# Reading a nanobody interface, swap by swap

The target is a bacterial DUF6881 domain-containing protein.

Target sequence: MNYILVEWIHDLPDEPSLLLSELDQQQNEVRKIEVFPNGKVGYASSGFEVGGTRLSIEPIPDLNEIASDPQFKPRYISKEEFEKFWNENVIR

Starting nanobody, numbered sequentially along the chain: QLQLVESGGGLVQAGGSLRLSCTASGSAKSMGWFRQGPGKEREFVAVIIFQPGKTYYVDSVKGRFTISRDNAKNTLYLQMNSLKSEDTAVYYCAAKEYFLSHTVYWGKGTRVTVSS

Co-folded model of the target and the binder:
Amino acid sequence: MNYILVEWIHDLPDEPSLLLSELDQQQNEVRKIEVFPNGKVGYASSGFEVGGTRLSIEPIPDLNEIASDPQFKPRYISKEEFEKFWNENVIR
Amino acid sequence: QLQLVESGGGLVQAGGSLRLSCTASGSAKSMGWFRQGPGKEREFVAVIIFQPGKTYYVDSVKGRFTISRDNAKNTLYLQMNSLKSEDTAVYYCAAKEYFLSHTVYWGKGTRVTVSS
């Protein structure tokens, strides 16, 4: 599994400003967290979807492809960092 | 606001072919086709994403359908060969302006009917 965090710099109220993904070896999303400008959080896994967030039906591009658009600032993160975000938002 | 207009639907005999077109009012980073058969939910058919033009298909159309895009014309195509009665549906064009957009734009759809 690889874990990524993407900051998306924009002024669109209905698009996420922060995206976190757990990716398999084929770059398919297994878990996803979206944070929107108003502070709302969406999340998804194979078993559920909350806040309108859905797993991507297509593989996530490589980080260098994402970064080719300067609106996006992607980086790899640790499993521990991803789990911290996940546990803070998925547990009510 | 990205606008999508589909064309190319029609009535065709089983085993025949059709080519669908979708013209976008602006640039998009991914575009695809979905379809909704009678009494069914809308389902994914095919998508093409950003350079170098990676494509993905639902298993039921692999080897029969080909998605392609003319970036200069902002036009998406779906070449449908070896059509079957189960391919009968309204076909919708879909697009995202950015790689990771939550928002998806939809066309009005174009009807494809495959008769035996």

Every structure and every statement about binding here comes from computation, not from experiment.

## The binder's long loop and framework

What happens when H102L replaces a histidine in the binder's long loop with leucine? By the model, the variant is about as likely to bind, so the starting sequence remains the working design. Leu102 loses the hydrogen bond to target Glu34 and the contact with Gly52, but keeps the backbone bond to Glu15. New packing against target Pro16 and Phe36, plus a backbone bond to Arg54, may compensate.

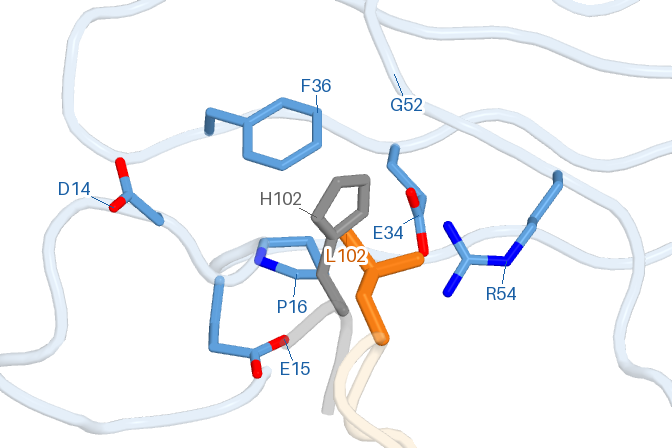
H102L near target Glu15, Pro16, Glu34 and Phe36, with the old side chain gray, the new one orange and the target blue. Only one of the repeated predictions is pictured each time, with dashes for its possible hydrogen bonds; the description keeps to bonds found in a majority of the models.

How does the framework swap I49Y fare? The model finds it far more likely to bind, and it becomes the working design. Ile49 has no lasting contact with the target, whereas Tyr49 hydrogen-bonds to target Glu58 and the Pro59 backbone and rests against Pro61. The longer side chain, tipped with a hydroxyl, seems to span a gap that isoleucine cannot.

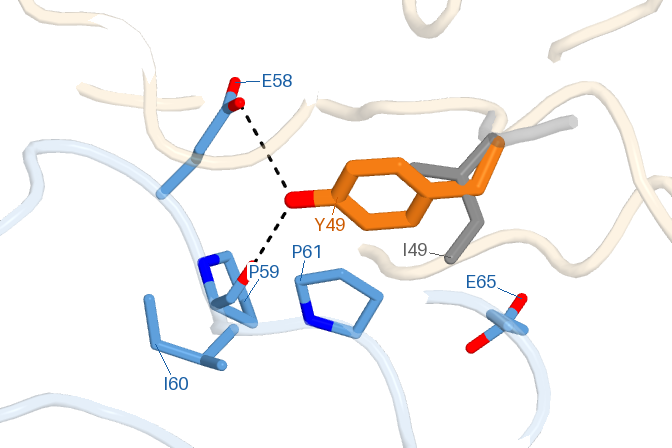
I49Y near target Glu58, Pro59 and Pro61, with the old binder laid onto the new pose.

What about two asparagines, Q51N+H102N? The predicted chance of binding hardly moves, and neither swap is kept. Binder position 51 only grazes the target before and after. Asn102 preserves the hydrogen bonds to target Glu15 and Glu34 while losing the packing around Pro16 and Phe36, which suggests that the histidine ring is dispensable.

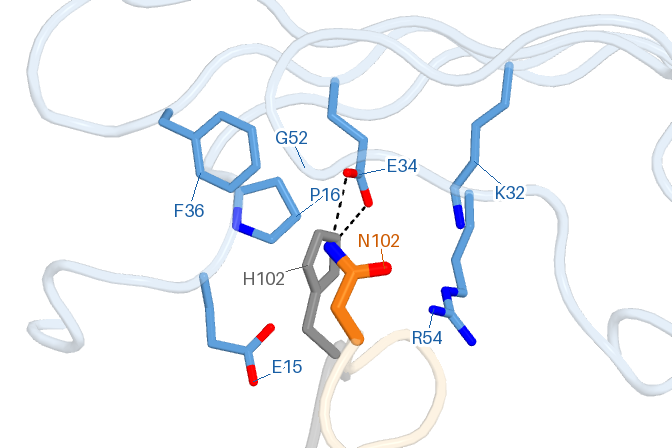
H102N beside target Glu15, Pro16, Glu34 and Phe36.

What does S101K do next to an acidic target residue? It leaves the design far less likely to bind in the model, so serine stays. Ser101 hydrogen-bonds to target Glu15, while Lys101 lies against Glu15 and Trp8 without forming a salt bridge. Binder Tyr98 also loses target Leu12, and binder His102 loses target Pro16, so the long side chain may be crowding the loop.

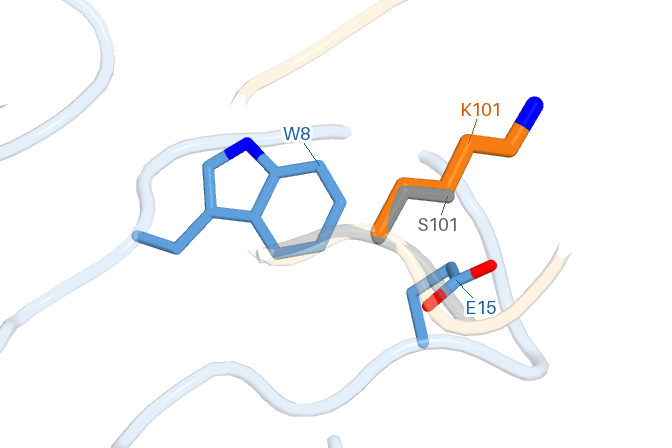
S101K beside target Trp8 and Glu15.

How does the loop respond to H102P? Binding becomes far less likely by the model, and the swap is dropped. No reliable pose emerges, so there are no new contacts to read. Proline restricts the backbone and lacks an amide hydrogen, which could disrupt the backbone bond that His102 makes with target Glu15.

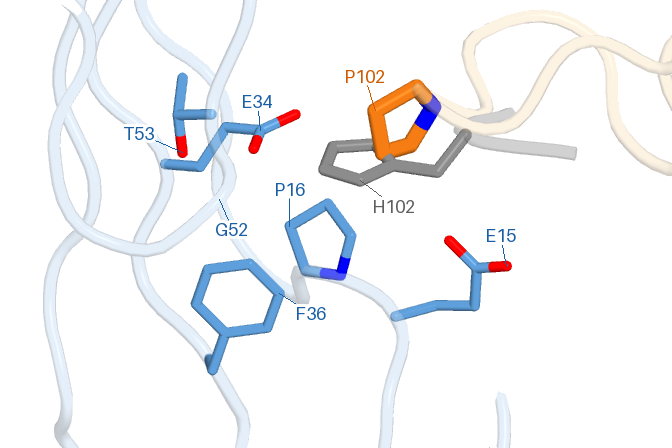
H102P with target Glu15, Pro16, Glu34 and Phe36.

## Around target Pro59 and Glu15

What follows from a smaller ring, Y56H? The model rates this variant less likely to bind, and Tyr56 stays. Tyrosine lies against target Pro59 and hydrogen-bonds to Glu65, whereas histidine merely brushes Pro59, probably for lack of reach. The bond from binder Tyr49 to target Glu58 disappears too.

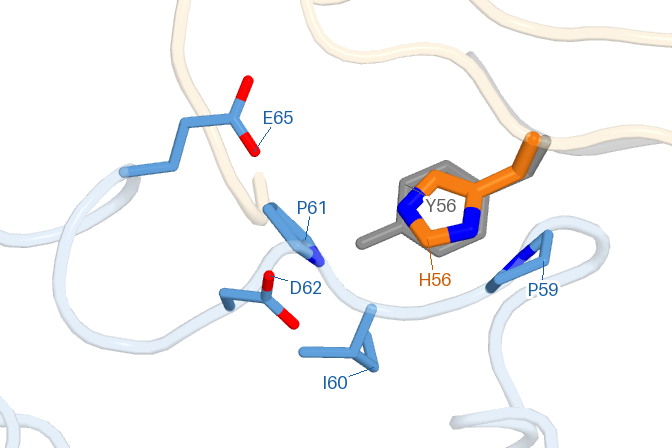
Y56H near target Pro59, Asp62 and Glu65.

How does S101H compare with the serine of the working design? It is less likely to bind, by the model, and is set aside. His101 keeps a hydrogen bond to target Glu15 and adds packing against Trp8 and Glu15, yet binder Tyr98 again loses target Leu12. Together with the lysine trial, this suggests limited room at position 101.

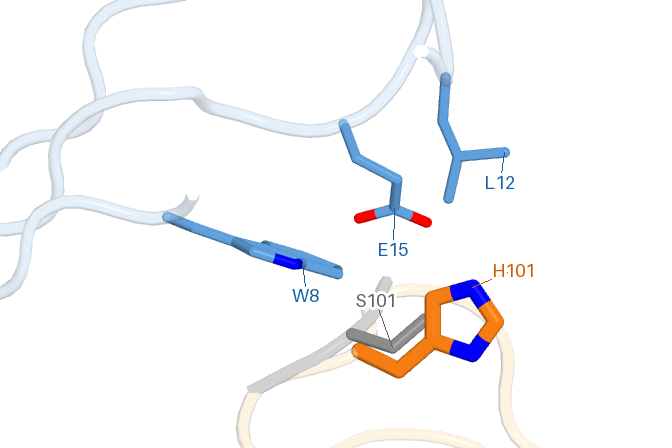
S101H beside target Trp8, Leu12 and Glu15.

What if Y49L puts a purely hydrophobic side chain in the framework? Predicted binding becomes less likely, so tyrosine remains. Leu49 still touches target Pro61 but cannot make the hydrogen bonds to Glu58 and Pro59, and binder Lys29 loses its salt bridge to target Asp69. Packing alone apparently does not replace what tyrosine offers.

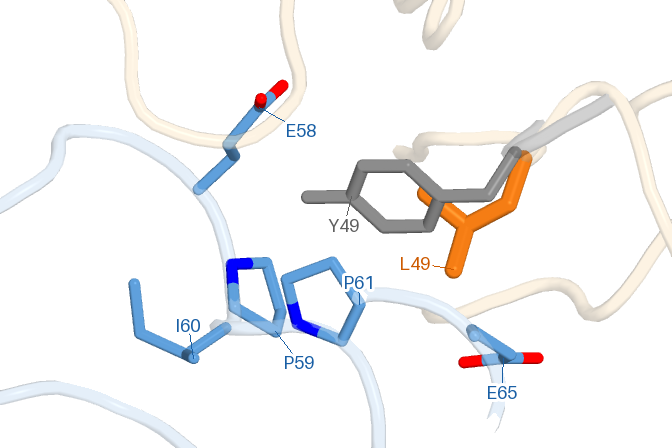
Y49L near target Glu58, Pro59 and Pro61.

Where does the pair K54S+H102P land? The model judges it far less likely to bind, and both swaps are discarded. Ser54 trades a salt bridge with target Asp62 for a hydrogen bond to Glu65. Pro102 makes a backbone bond to target Arg54 but loses all of histidine's contacts, and binder Ser101 lets go of target Glu15. Proline's earlier result makes it the likely culprit, though the effect of K54S is not isolated.

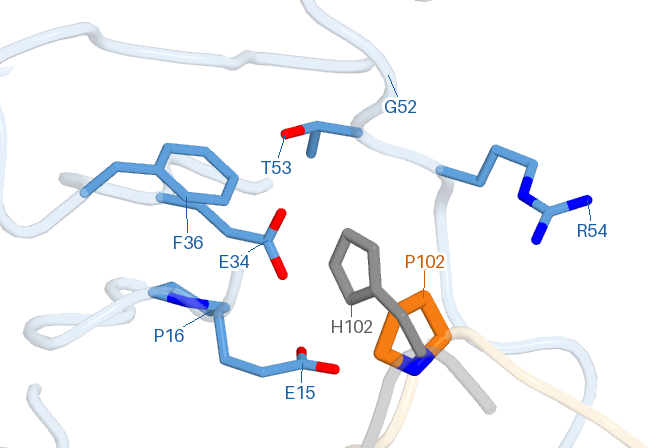
H102P beside target Glu15, Glu34 and Arg54.

## The surface around target Trp8 and Phe72

What does an added hydroxyl, F99Y, change? The modelled likelihood of binding stays about level, and Phe99 is retained. Either ring nestles among target Pro61, Glu65, Ile66, Asp69 and Phe72. Tyr99 gains a hydrogen bond to target Glu65 while binder Tyr49 loses its bond to target Glu58, and the shared ring packing probably matters most.

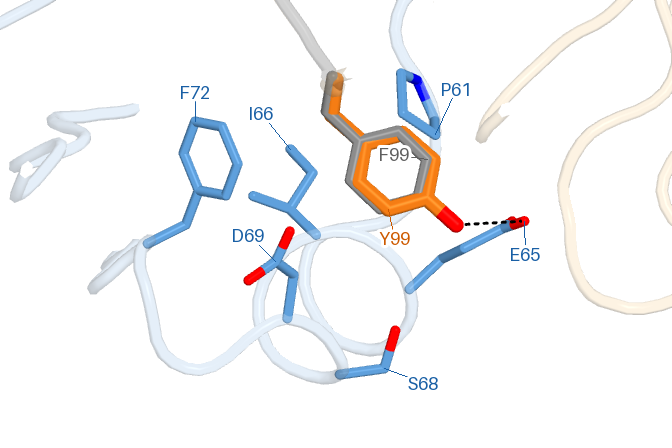
F99Y among target Pro61, Glu65, Ile66, Asp69 and Phe72.

What happens when Y98L removes the neighbouring ring? The model sees about the same chance of binding, and the working design stands. Leu98 keeps contact with target Trp8 but gives up Leu12 and Gln71, so an aromatic ring does not appear essential here.

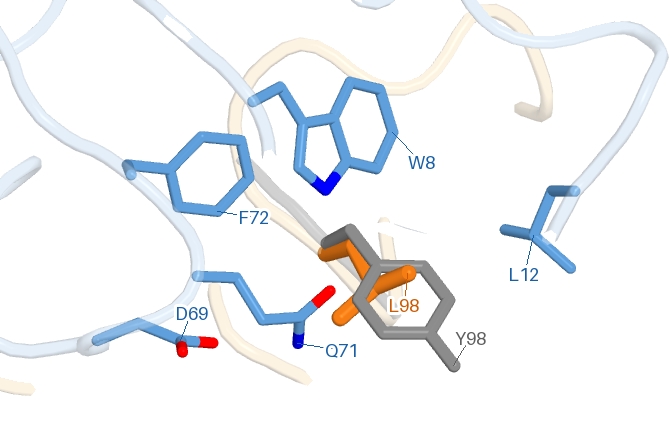
Y98L near target Trp8, Leu12 and Gln71.

And if Y98F removes only the hydroxyl? This variant is about as likely to bind in the model, and it is not adopted. Phe98 touches target Trp8 and Gln71 but no longer Leu12. Tyrosine, leucine and phenylalanine all meet target Trp8, which may be the contact that counts.

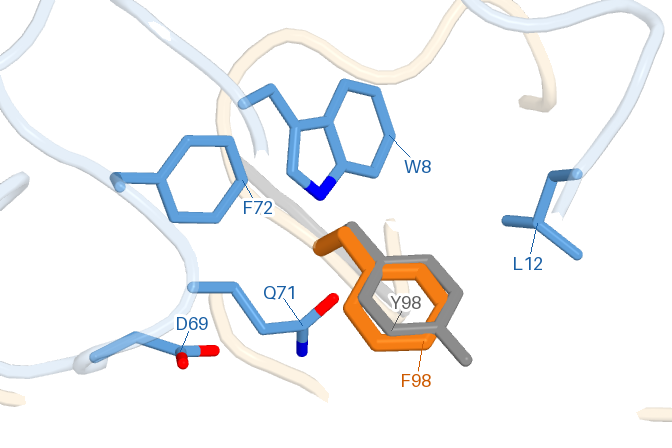
Y98F near target Trp8, Leu12 and Gln71.

What comes of combining Y98A+H102F? The pair is predicted to be far less likely to bind and is rejected. The model cannot place this binder with confidence, so contacts offer no explanation. Ala98 may be too short to reach target Trp8, or Phe102 may fit poorly near target Glu34, but this trial cannot separate the two.

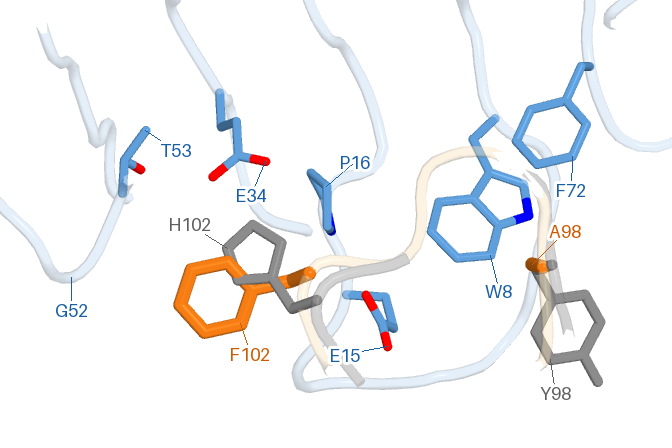
Y98A+H102F with target Trp8, Glu15, Pro16 and Glu34.

## Along target Ile57 to Asp69, and back to Trp8

How does S30A+Y56I turn out? By the model it is less likely to bind, so neither swap carries forward. Ala30 loses a faint contact with target Glu58, and Ile56 keeps target Pro59 but cannot hydrogen-bond to Glu65. Among other shifts, the links from binder Lys29 to target Asp69 and from binder Tyr49 to target Glu58 break. The result fits a preference for tyrosine at 56, although S30A may contribute.

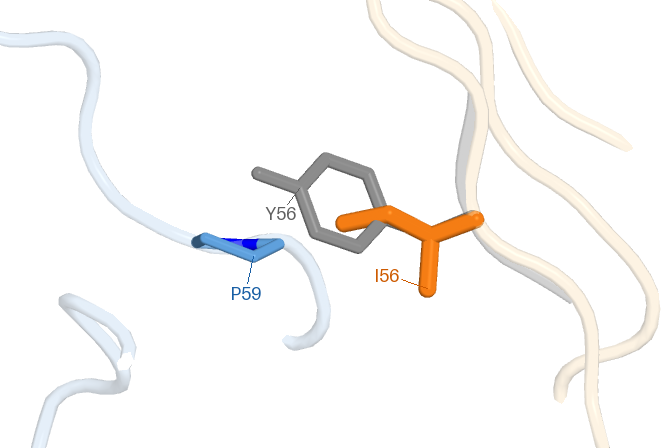
Y56I beside target Pro59, with the old binder laid onto the new pose.

What is the effect of Q51A+Y98R? The pair is more likely to bind, by the model, and both swaps enter the working design. Ala51 skims target Glu65 and Ser68 just as glutamine does, and Arg98 holds on to target Trp8 and Leu12 but not Gln71. Binder Leu100 gains target Phe72, while binder Lys96 loses its salt bridge to target Glu58. These contacts do not clearly explain the gain. Positive charge may suit this acidic target, but neither swap can be credited alone.

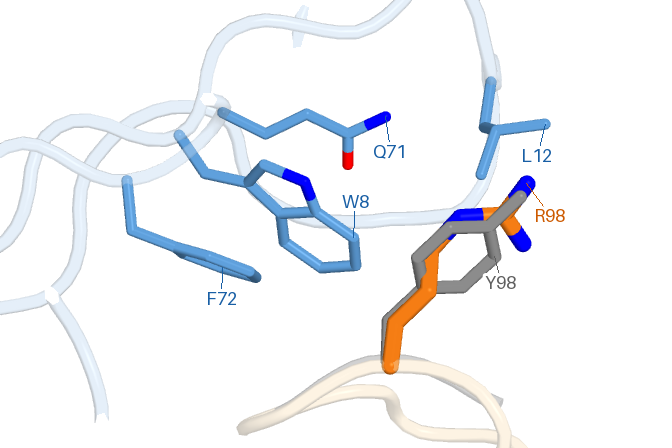
Y98R near target Trp8, Leu12 and Gln71.

What does V104Q do to the design? It makes binding more likely in the model and is kept. Val104 has no stable target contact, and Gln104 only just reaches target Ile57 and Glu58. Meanwhile binder Tyr49 loses its bond to target Glu58, and binder Lys29 its packing against target Asp69. A polar side chain may suit this edge, but the contacts leave the reason open.

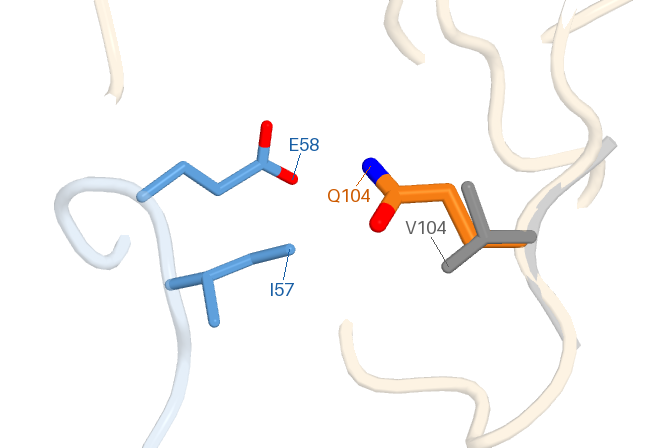
V104Q beside target Ile57 and Glu58.

What happens when P52Q exchanges a proline for glutamine? The model ranks the result more likely to bind, and it becomes the working design. Pro52 simply rests against target Glu65, whereas Gln52 also meets Asn64 and forms a backbone hydrogen bond to Glu65. The backbones of binder Phe50 and Ala51 now bond to that glutamate too, although binder Lys54 and Tyr56 lose touch with it. Removing proline frees an amide hydrogen and plausibly lets the loop cradle the carboxylate.

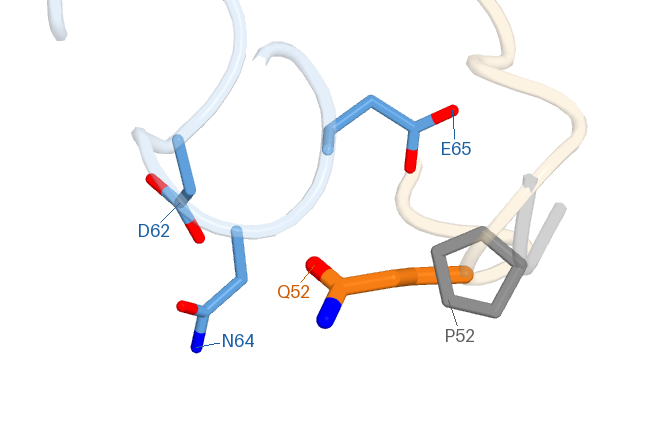
P52Q near target Asp62, Asn64 and Glu65.

## The whole interface

The best design overall carries I49Y+Q51A+P52Q+Y98R+V104Q. By the model, it is far more likely to bind than the start, and its interface is predicted with confidence.

Final sequence: QLQLVESGGGLVQAGGSLRLSCTASGSAKSMGWFRQGPGKEREFVAVIYFAQGKTYYVDSVKGRFTISRDNAKNTLYLQMNSLKSEDTAVYYCAAKERFLSHTQYWGKGTRVTVSS

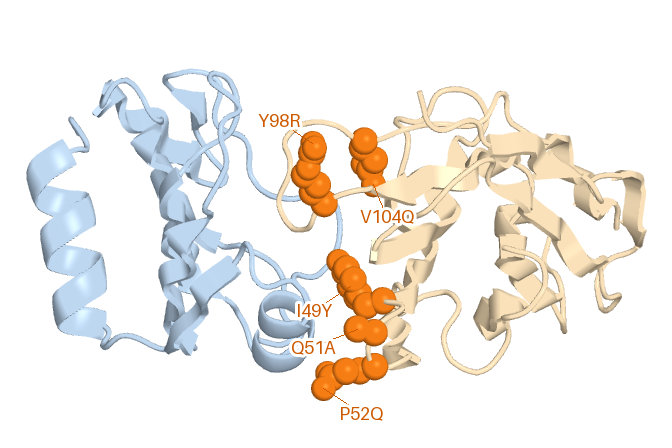
The final complex, with the target pale blue, the binder pale orange and the side chains that differ from the start as orange spheres.

The predictions favor a binder that combines hydrophobic packing with well-placed partners for the target's acidic residues. In the long loop, binder position 99 takes phenylalanine or tyrosine against target Ile66 and Phe72, while binder Leu100, never varied, covers target Val6, Leu19 and Ile60. Binder position 98 suits a side chain that reaches target Trp8, such as arginine. A small serine at 101 and a residue at 102 that keeps its backbone bond, such as histidine, engage target Glu15.

Across the interface, the predictions favor binder tyrosines at 49 and 56 along target Pro59 and Pro61, glutamine at 52 with backbone amides available to target Glu65, and glutamine over valine at 104. Binder Lys29 and Lys54 supply salt bridges to target Asp69 and Asp62. The model argues against proline at binder positions 52 and 102, bulky residues at 101, smaller replacements for Tyr49 or Tyr56, and the combination Y98A+H102F.